A binder to p53 and DNA damage-regulated protein 1 has to cover a largely helical surface where leucines and valines lie among glutamates, lysines and arginines. The chemical problem is to bury the greasy side chains while leaving the charged ones with water or a suitable partner. All structures and binding changes here are a computational model's assessment of predicted interfaces, not measurements.

Target sequence: MADGDTERLLRYLGQVEELAEDVLADKRQVINLHVKQNQNREALRALQKDPGPPEEVMVCLGNMFVHLPRERTKEMIEKDQAHLEEEIEKLRDQMRVKVNNLLEVQGKPEVKGFNLRPLSPEEMKAVTVILKG

Starting binder: SSLFEELEDEDEIEEVIKALLPVVRAIKRWVVKLEGAGDDAKEELLKELIDYLENMKDSTDNPNVKKLIENFIDLVKEVFGDDQ

The predicted pose of the binder on its target:
């Protein structure tokens, strides 16, 4: 059975681990949404390069190809791009909060951006006092 | 600001966070082992932990990751080491 100092250290390390895992999960989701944004970007470029002047393009909806007006198809993709951008920004805001919490759990002052800093000597002493108890 | 700059900042954070997880997990494992060990075994386990963390520090070129690992090495030495 761990003593009080060991339990406090293990609890601290557990909090750091959980926050770190949450940040990485958010980063993976941002990457997934960026992939979708890239696919939409390529679809928009294809609509611009479509040879000849058909007012409609063929769009895959599920397992079915349908002809939709070119402008309607462009508007649908642009709306999806805006939605994806909003989702990505929400995730980035969540990541910023979690990274700042991670820095506070480590005893670091909150910093602008995403740079991590080492613990100050006073922060190290505070952690050491708690751990030795 | 450019999208590339934002992505690079996020990638830097990801690299540091990915390095943090094995450091934290290694320390958690050694804390449990240290609690159950006799005095002679505690000294050897502490040396093993510090050597492991030093190897992790040497395996990266990222100065922020090196500094992070150095801080945990110093913490371990202050909590579990004697003044040597």

The starting design lays its first helix along the site, with support from its third. Each candidate is made from the parent, the best design so far, and compared with it. Changes are always in the binder, and target residues are marked as such.

## Candidate 1: L20→Q + V79→M

L20, in the first helix, rests against target V16 and L102; V79, in the third, has no lasting contact. Predicted affinity is about level, and the parent stays. In a shifted pose, Q20 hydrogen-bonds to target Q106 and M79 reaches target L9 and F114. The new contacts may simply offset the lost leucine packing.

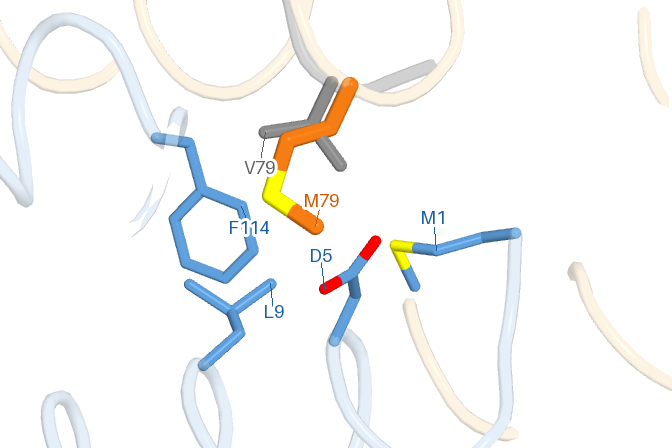
V79→M near target L9 and F114, with the old binder laid onto the new pose; in close-ups the old side chain is gray, the new one orange and target residues blue. Each close-up shows one of several predicted models, with close polar atoms joined by dashes; only those that persist from model to model count as bonds in the text.

## Candidate 2: D9→I + E78→Y

Neither loop residue D9 nor third-helix E78 holds on to the target. The candidate performs much like the parent in silico and is set aside. The binder repositions, with I9 meeting target I130 and Y78 lying against target F114 and N115 while hydrogen-bonding to the backbone of target G113. The contacts do not explain the lack of gain.

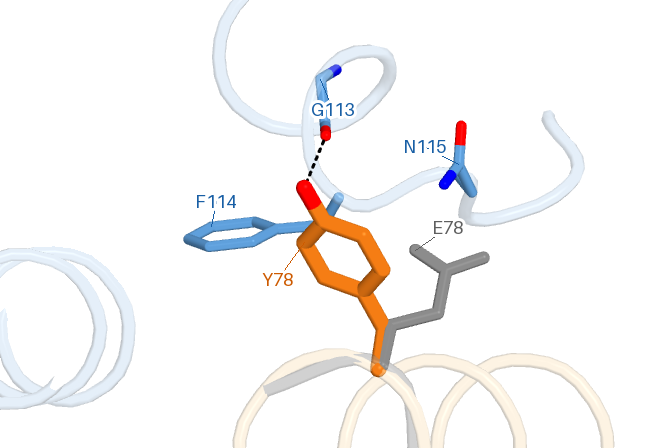
E78→Y beside target G113, F114 and N115, with the old binder overlaid on the new pose.

## Candidate 3: E10→W + V24→M

In the first helix, E10 forms salt bridges with target K27 and R92, and V24 touches target L13. Predicted affinity is far lower. The pose moves: W10 lies against target V23, K27 and M95, and M24 spreads across target L13, V16 and E17. Tryptophan cannot replace the charge pairing, and methionine may crowd its site, so either could be responsible.

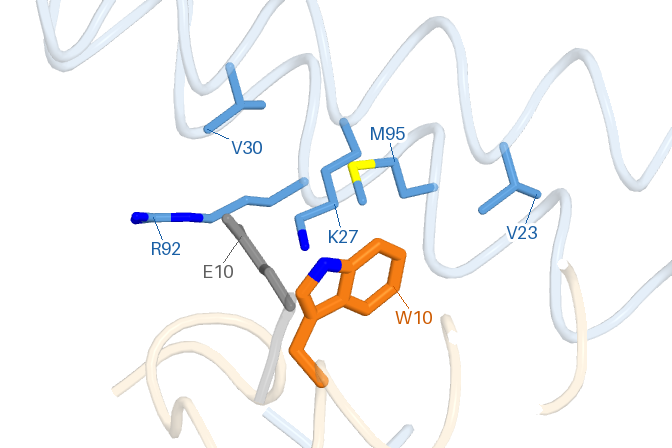
E10→W among target V23, K27, R92 and M95.

## Candidate 4: E14→L + L21→Q

E14 leans on target K27, while L21, further along the first helix, covers target E17 and A20. By the model, this pair is less likely to bind. L14 still reaches target K27, but Q21 loses hold in the altered pose, and binder R25 gives up its salt bridge to target E21. Removing an acid near a lysine and a nonpolar cover from an alanine could both cost something.

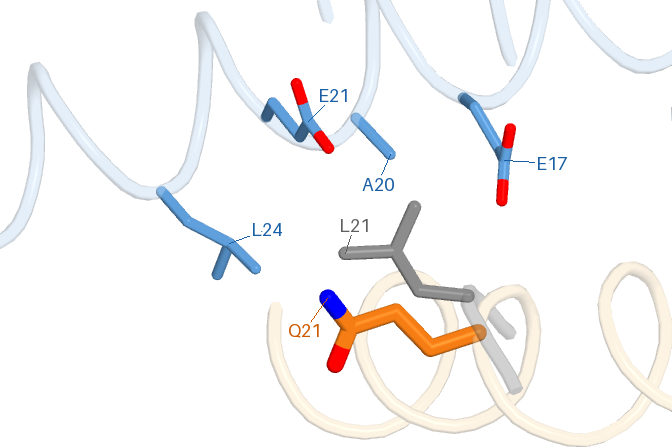
L21→Q near target E17, A20, E21 and L24.

## Candidate 5: I17→A + V79→F

I17 sits against target A20, V23 and L24, and V79 makes no consistent contact. The candidate outperforms in silico and becomes the parent. A17 keeps the same neighbours, F79 reaches target D5, L9 and F114, and the adjusted pose brings binder E6 to target N100. Alanine may let the helix settle closer while the ring covers a patch that valine missed, though their contributions cannot be separated.

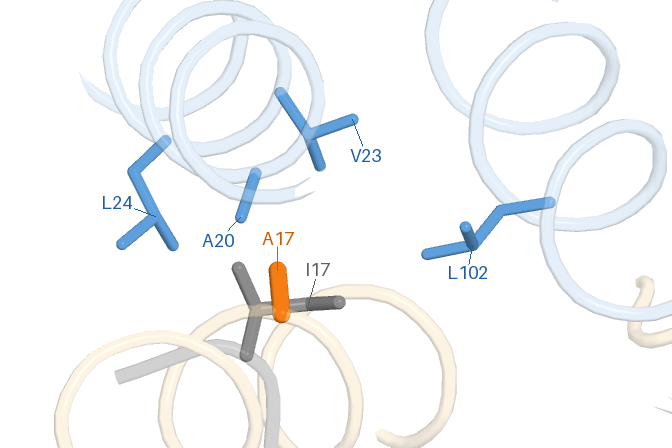
I17→A facing target A20, V23 and L24.

## Candidate 6: E6→G + L68→V

Loop residue E6 touches target N100, and third-helix L68 meets target L103 and Q106. Predicted affinity is lower, so both changes are dropped. Neither replacement keeps a contact, the binder moves, and its L7 leaves target L103. The shorter side chains probably cannot span the gap, and glycine may also loosen the loop.

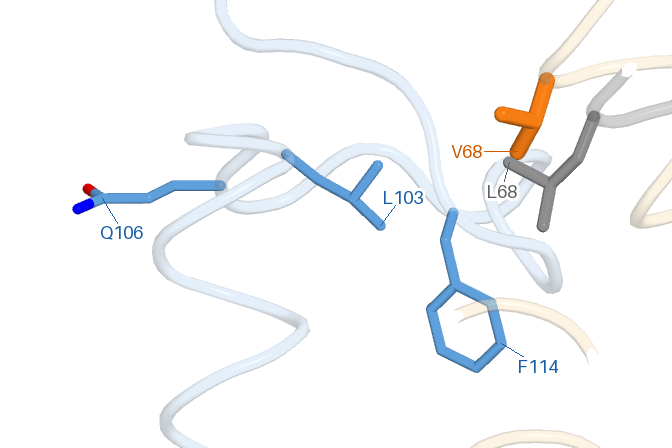
L68→V near target L103, Q106 and F114.

## Candidate 7: L20→T + W30→Y

L20 contacts target V16, A20 and L102, whereas W30, in the same helix, does not engage the target. The model finds this candidate more likely to bind, and it is the new parent. T20 keeps only target A20, and Y30 remains unengaged. Binder V16 now meets target V99, and the backbone of binder L68 hydrogen-bonds to target Q106. A smaller residue at 20 may ease the fit nearby, but an indirect effect of Y30 is also possible.

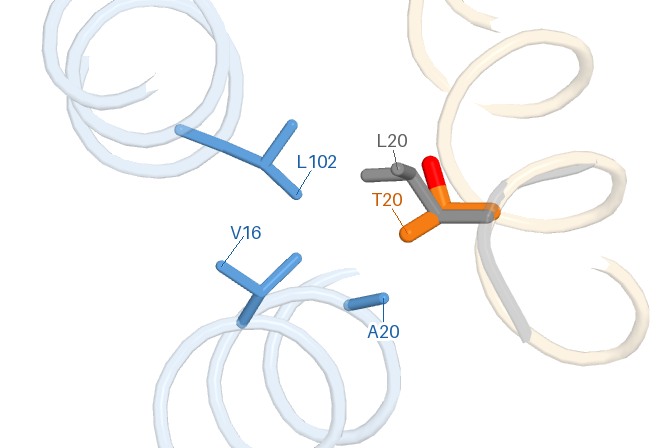
L20→T beside target V16, A20 and L102.

## Candidate 8: E35→D + Q84→N

E35, late in the first helix, touches target T6; the terminal Q84 has no regular partner. Predicted affinity hardly moves, and the parent is retained. D35 still meets target T6 and N84 stays free, consistent with conservative changes at the margin.

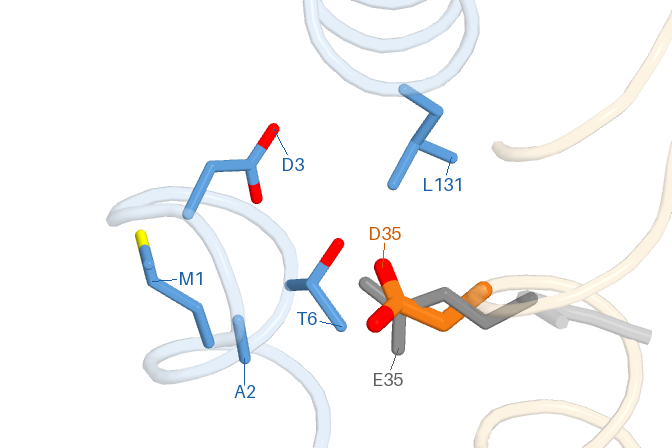
E35→D near target M1, D3 and T6.

## Candidate 9: E35→D + D82→H

The neighbour of target T6 is shortened again, now alongside D82, a loop residue without target contacts. The result is a tie in silico, and neither change is kept. D35 here touches target M1 and approaches the like charge of target D3, while H82 finds no partner. This edge of the site seems forgiving.

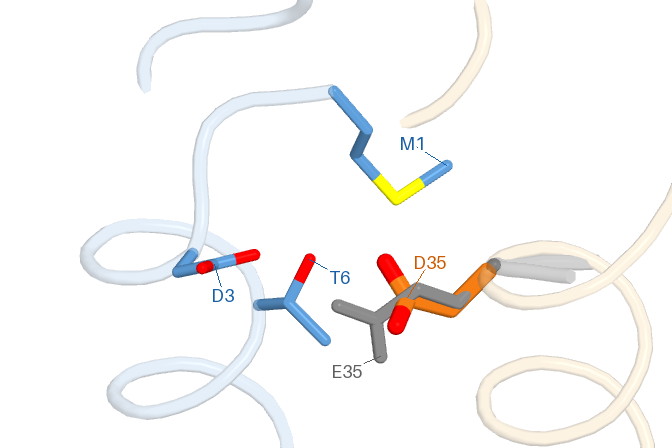
E35→D by target M1, D3 and T6, with the old binder superposed on the new pose.

## Candidate 10: S1→N + V31→A

S1 is free at the chain's start, and first-helix V31 rests on target L10. By the model, binding is about as likely as before, so the parent stands. N1 stays unengaged and A31 only grazes target L9 and L10, suggesting that the valine contact contributes little.

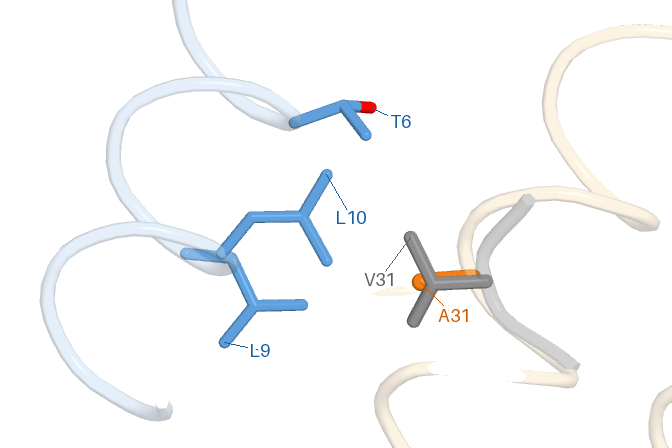
V31→A opposite target T6, L9 and L10.

## Candidate 11: A17→W + K18→F

A17 nestles against target A20, V23 and L24, and K18 lies along target L24. The candidate underperforms badly in silico. W17 contacts target A20, V23 and L102, while F18 merely brushes target L24. The binder is displaced, and its F4, E6 and L7 lose contacts with target L103 and N100. A large ring where alanine fitted plausibly pries the partners apart, although F18 may share the cost.

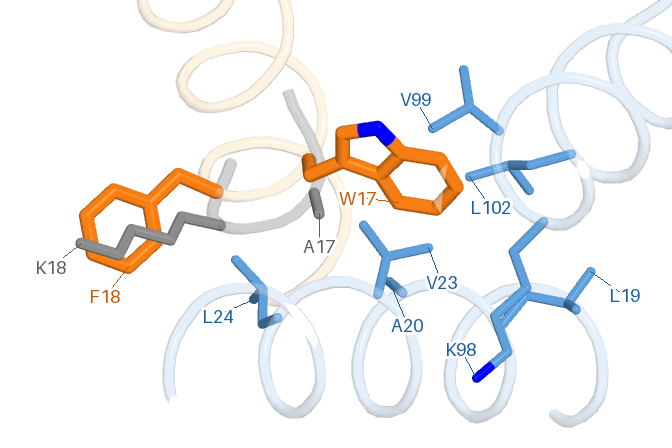
A17→W + K18→F with target A20, V23, L24 and L102.

## Candidate 12: E5→D + E14→R

Loop residue E5 skims target N100, and E14 in this parent forms a salt bridge with target K27. Predicted affinity drops sharply. D5 has no contact and R14 only grazes target L24. Binder E6 pairs with target R92, but the opening loop loses packing against target V99, N100 and L103. Reversing the charge beside a lysine is the likelier cause, though the loop change could matter too.

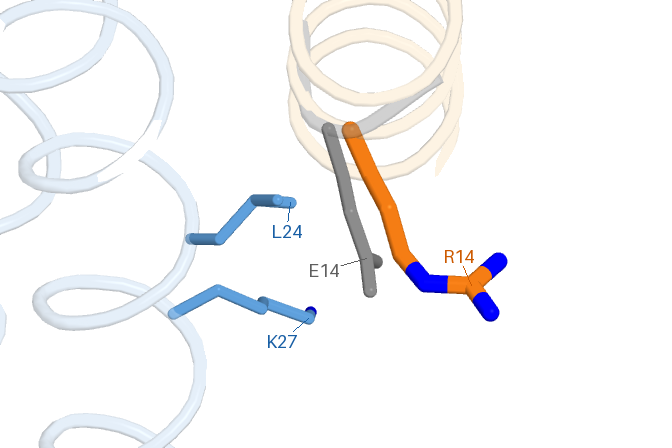
E14→R near target L24 and K27.

## Candidate 13: V24→I + L68→A

V24 fits against target L13 and V16, while L68 touches target Q106 and hydrogen-bonds to it through the backbone. The model rates this candidate much less likely to bind. I24 extends to target E17, against which binder R25 no longer packs, and A68 hardly reaches target Q106. Both echo earlier losing changes, suggesting limited room at 24 and a need for reach at 68.

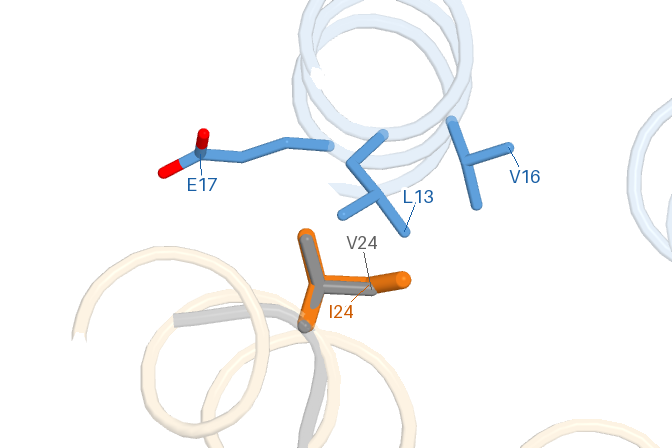
V24→I against target L13, V16 and E17.

## Candidate 14: E8→D + V31→T

Loop residue E8 lightly touches target R96, and V31 contacts target L10. Predicted affinity is essentially unchanged, and the parent remains. D8 gains a salt bridge to target R96 and T31 keeps the leucine contact, while binder L75 leaves target Y12. The bridge may be too exposed to add much, or the effects may cancel.

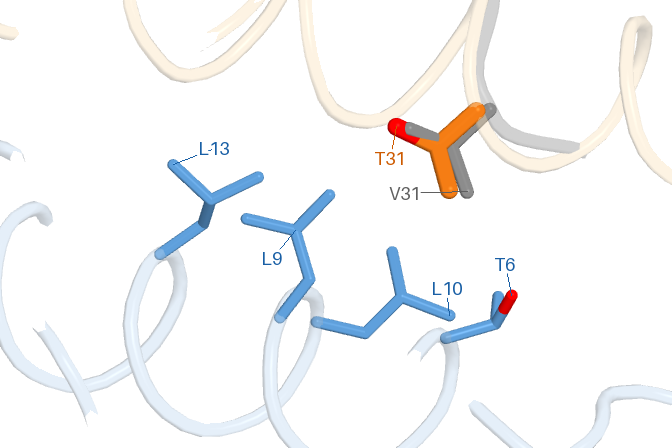
V31→T near target T6, L9, L10 and L13.

## Candidate 15: K18→Q + L21→V

K18 runs along target L24, and L21 covers target E17, A20 and E21. The candidate matches the parent in silico without replacing it. Q18 preserves its contact, while V21 makes only glancing ones. Position 18 apparently needs no charge, and 21 tolerates a smaller nonpolar residue.

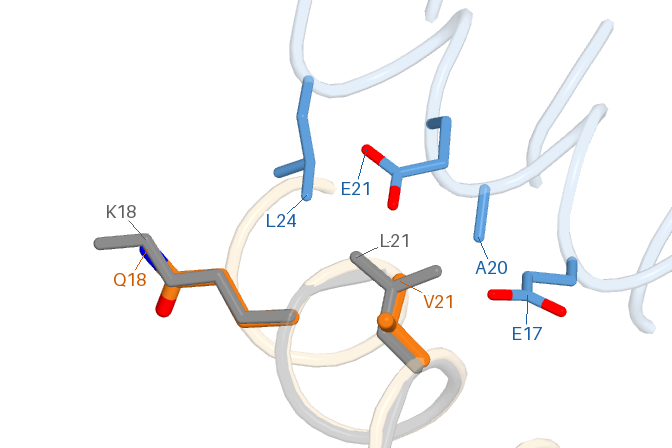
L21→V + K18→Q beside target E17, A20, E21 and L24.

## Candidate 16: L7→W + F72→Y

L7 lies against target V99 and L103, its backbone hydrogen-bonded to target N100; third-helix F72 touches target Q106. Predicted affinity is much lower. In a changed pose, Y72 and binder T20 hydrogen-bond to target Q106, but W7 has no stable contact, and binder F4, E6 and I13 lose contacts too. Tryptophan probably does not fit the leucine's place, and the new hydrogen bonds do not compensate.

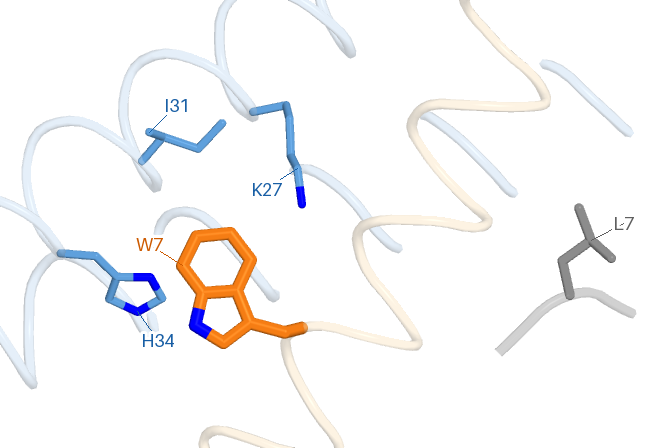
L7→W with target K27, I31 and H34, the old binder overlaid on the new pose.

## Candidate 17: L68→E + F79→Y

L68 engages target Q106, and F79 sits among target D5, T6, L9 and F114. This pair underperforms in silico. E68 only skirts target L102, L103 and Q106, without the backbone hydrogen bond. Y79 hydrogen-bonds to target D5 and T6 but leaves target F114. Polar groups may suit these partly greasy surroundings poorly, though neither change is tested alone.

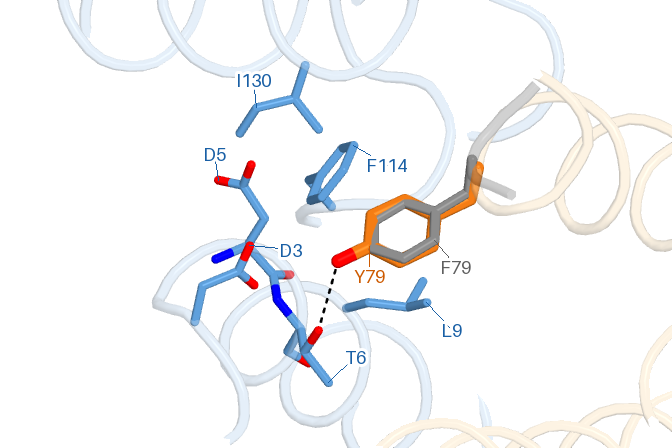
F79→Y among target D5, T6, L9 and F114.

## Candidate 18: E5→K + A17→V

E5 makes slight contact with target N100, and A17 faces target A20, V23 and L24. The candidate is less likely to bind, by the model. K5 has no partner, V17 adds target L102, and the pose changes as binder F4, E6 and L7 lose packing. Tryptophan at 17 came with a similar release of the loop, which points to excess bulk. So did the other change at 5, however, leaving the cause uncertain.

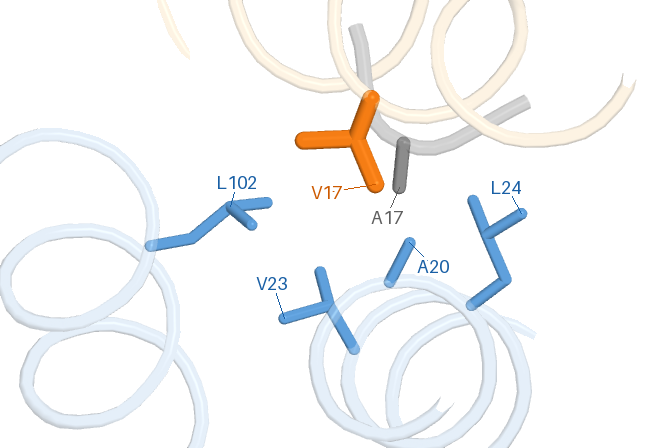
A17→V against target A20, V23, L24 and L102.

## What the target wants

The best design is candidate 7, carrying I17→A + L20→T + W30→Y + V79→F. Its predicted affinity is far higher than the starting design's, and its interface is modelled with confidence.

Final binder: SSLFEELEDEDEIEEVAKATLPVVRAIKRYVVKLEGAGDDAKEELLKELIDYLENMKDSTDNPNVKKLIENFIDLVKEFFGDDQ

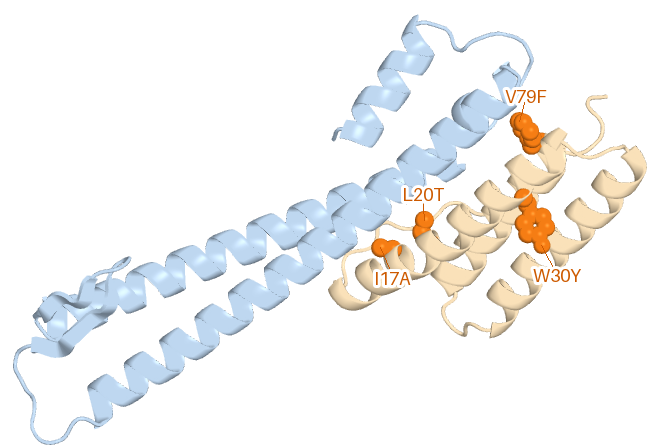
The final complex, with the target pale blue, the binder pale orange and the side chains that differ from the start as orange spheres.

Because changes came in pairs, each positional preference is an inference. The predictions favor compact side chains along the middle of the binder's first helix: alanine at 17 against target A20, V23 and L24, threonine at 20, and valine at 24 against target L13 and V16. They favor charge pairing beside this core, with binder E10 facing target K27 and R92, and E14 facing target K27. Binder R25 and K28 also pair with target E17 in the model, but were never varied.

Around the core, the predictions favor nonpolar side chains with enough reach: leucine at 7 on target V99 and L103, leucine at 68 by target Q106, and phenylalanine at 79 on target L9 and F114. Position 21 accepts leucine or valine, while 31, 35 and the chain ends tolerate the modest changes tried.

The patterns to avoid, by the model, are added bulk at 7, 17 or 24, loss of the acids at 10 and 14, a shorter or charged residue at 68, and disturbance of the opening loop's hold on target V99, N100 and L103. Extra hydrogen bonds or aromatic contacts do not guarantee higher predicted affinity, especially when existing packing is lost.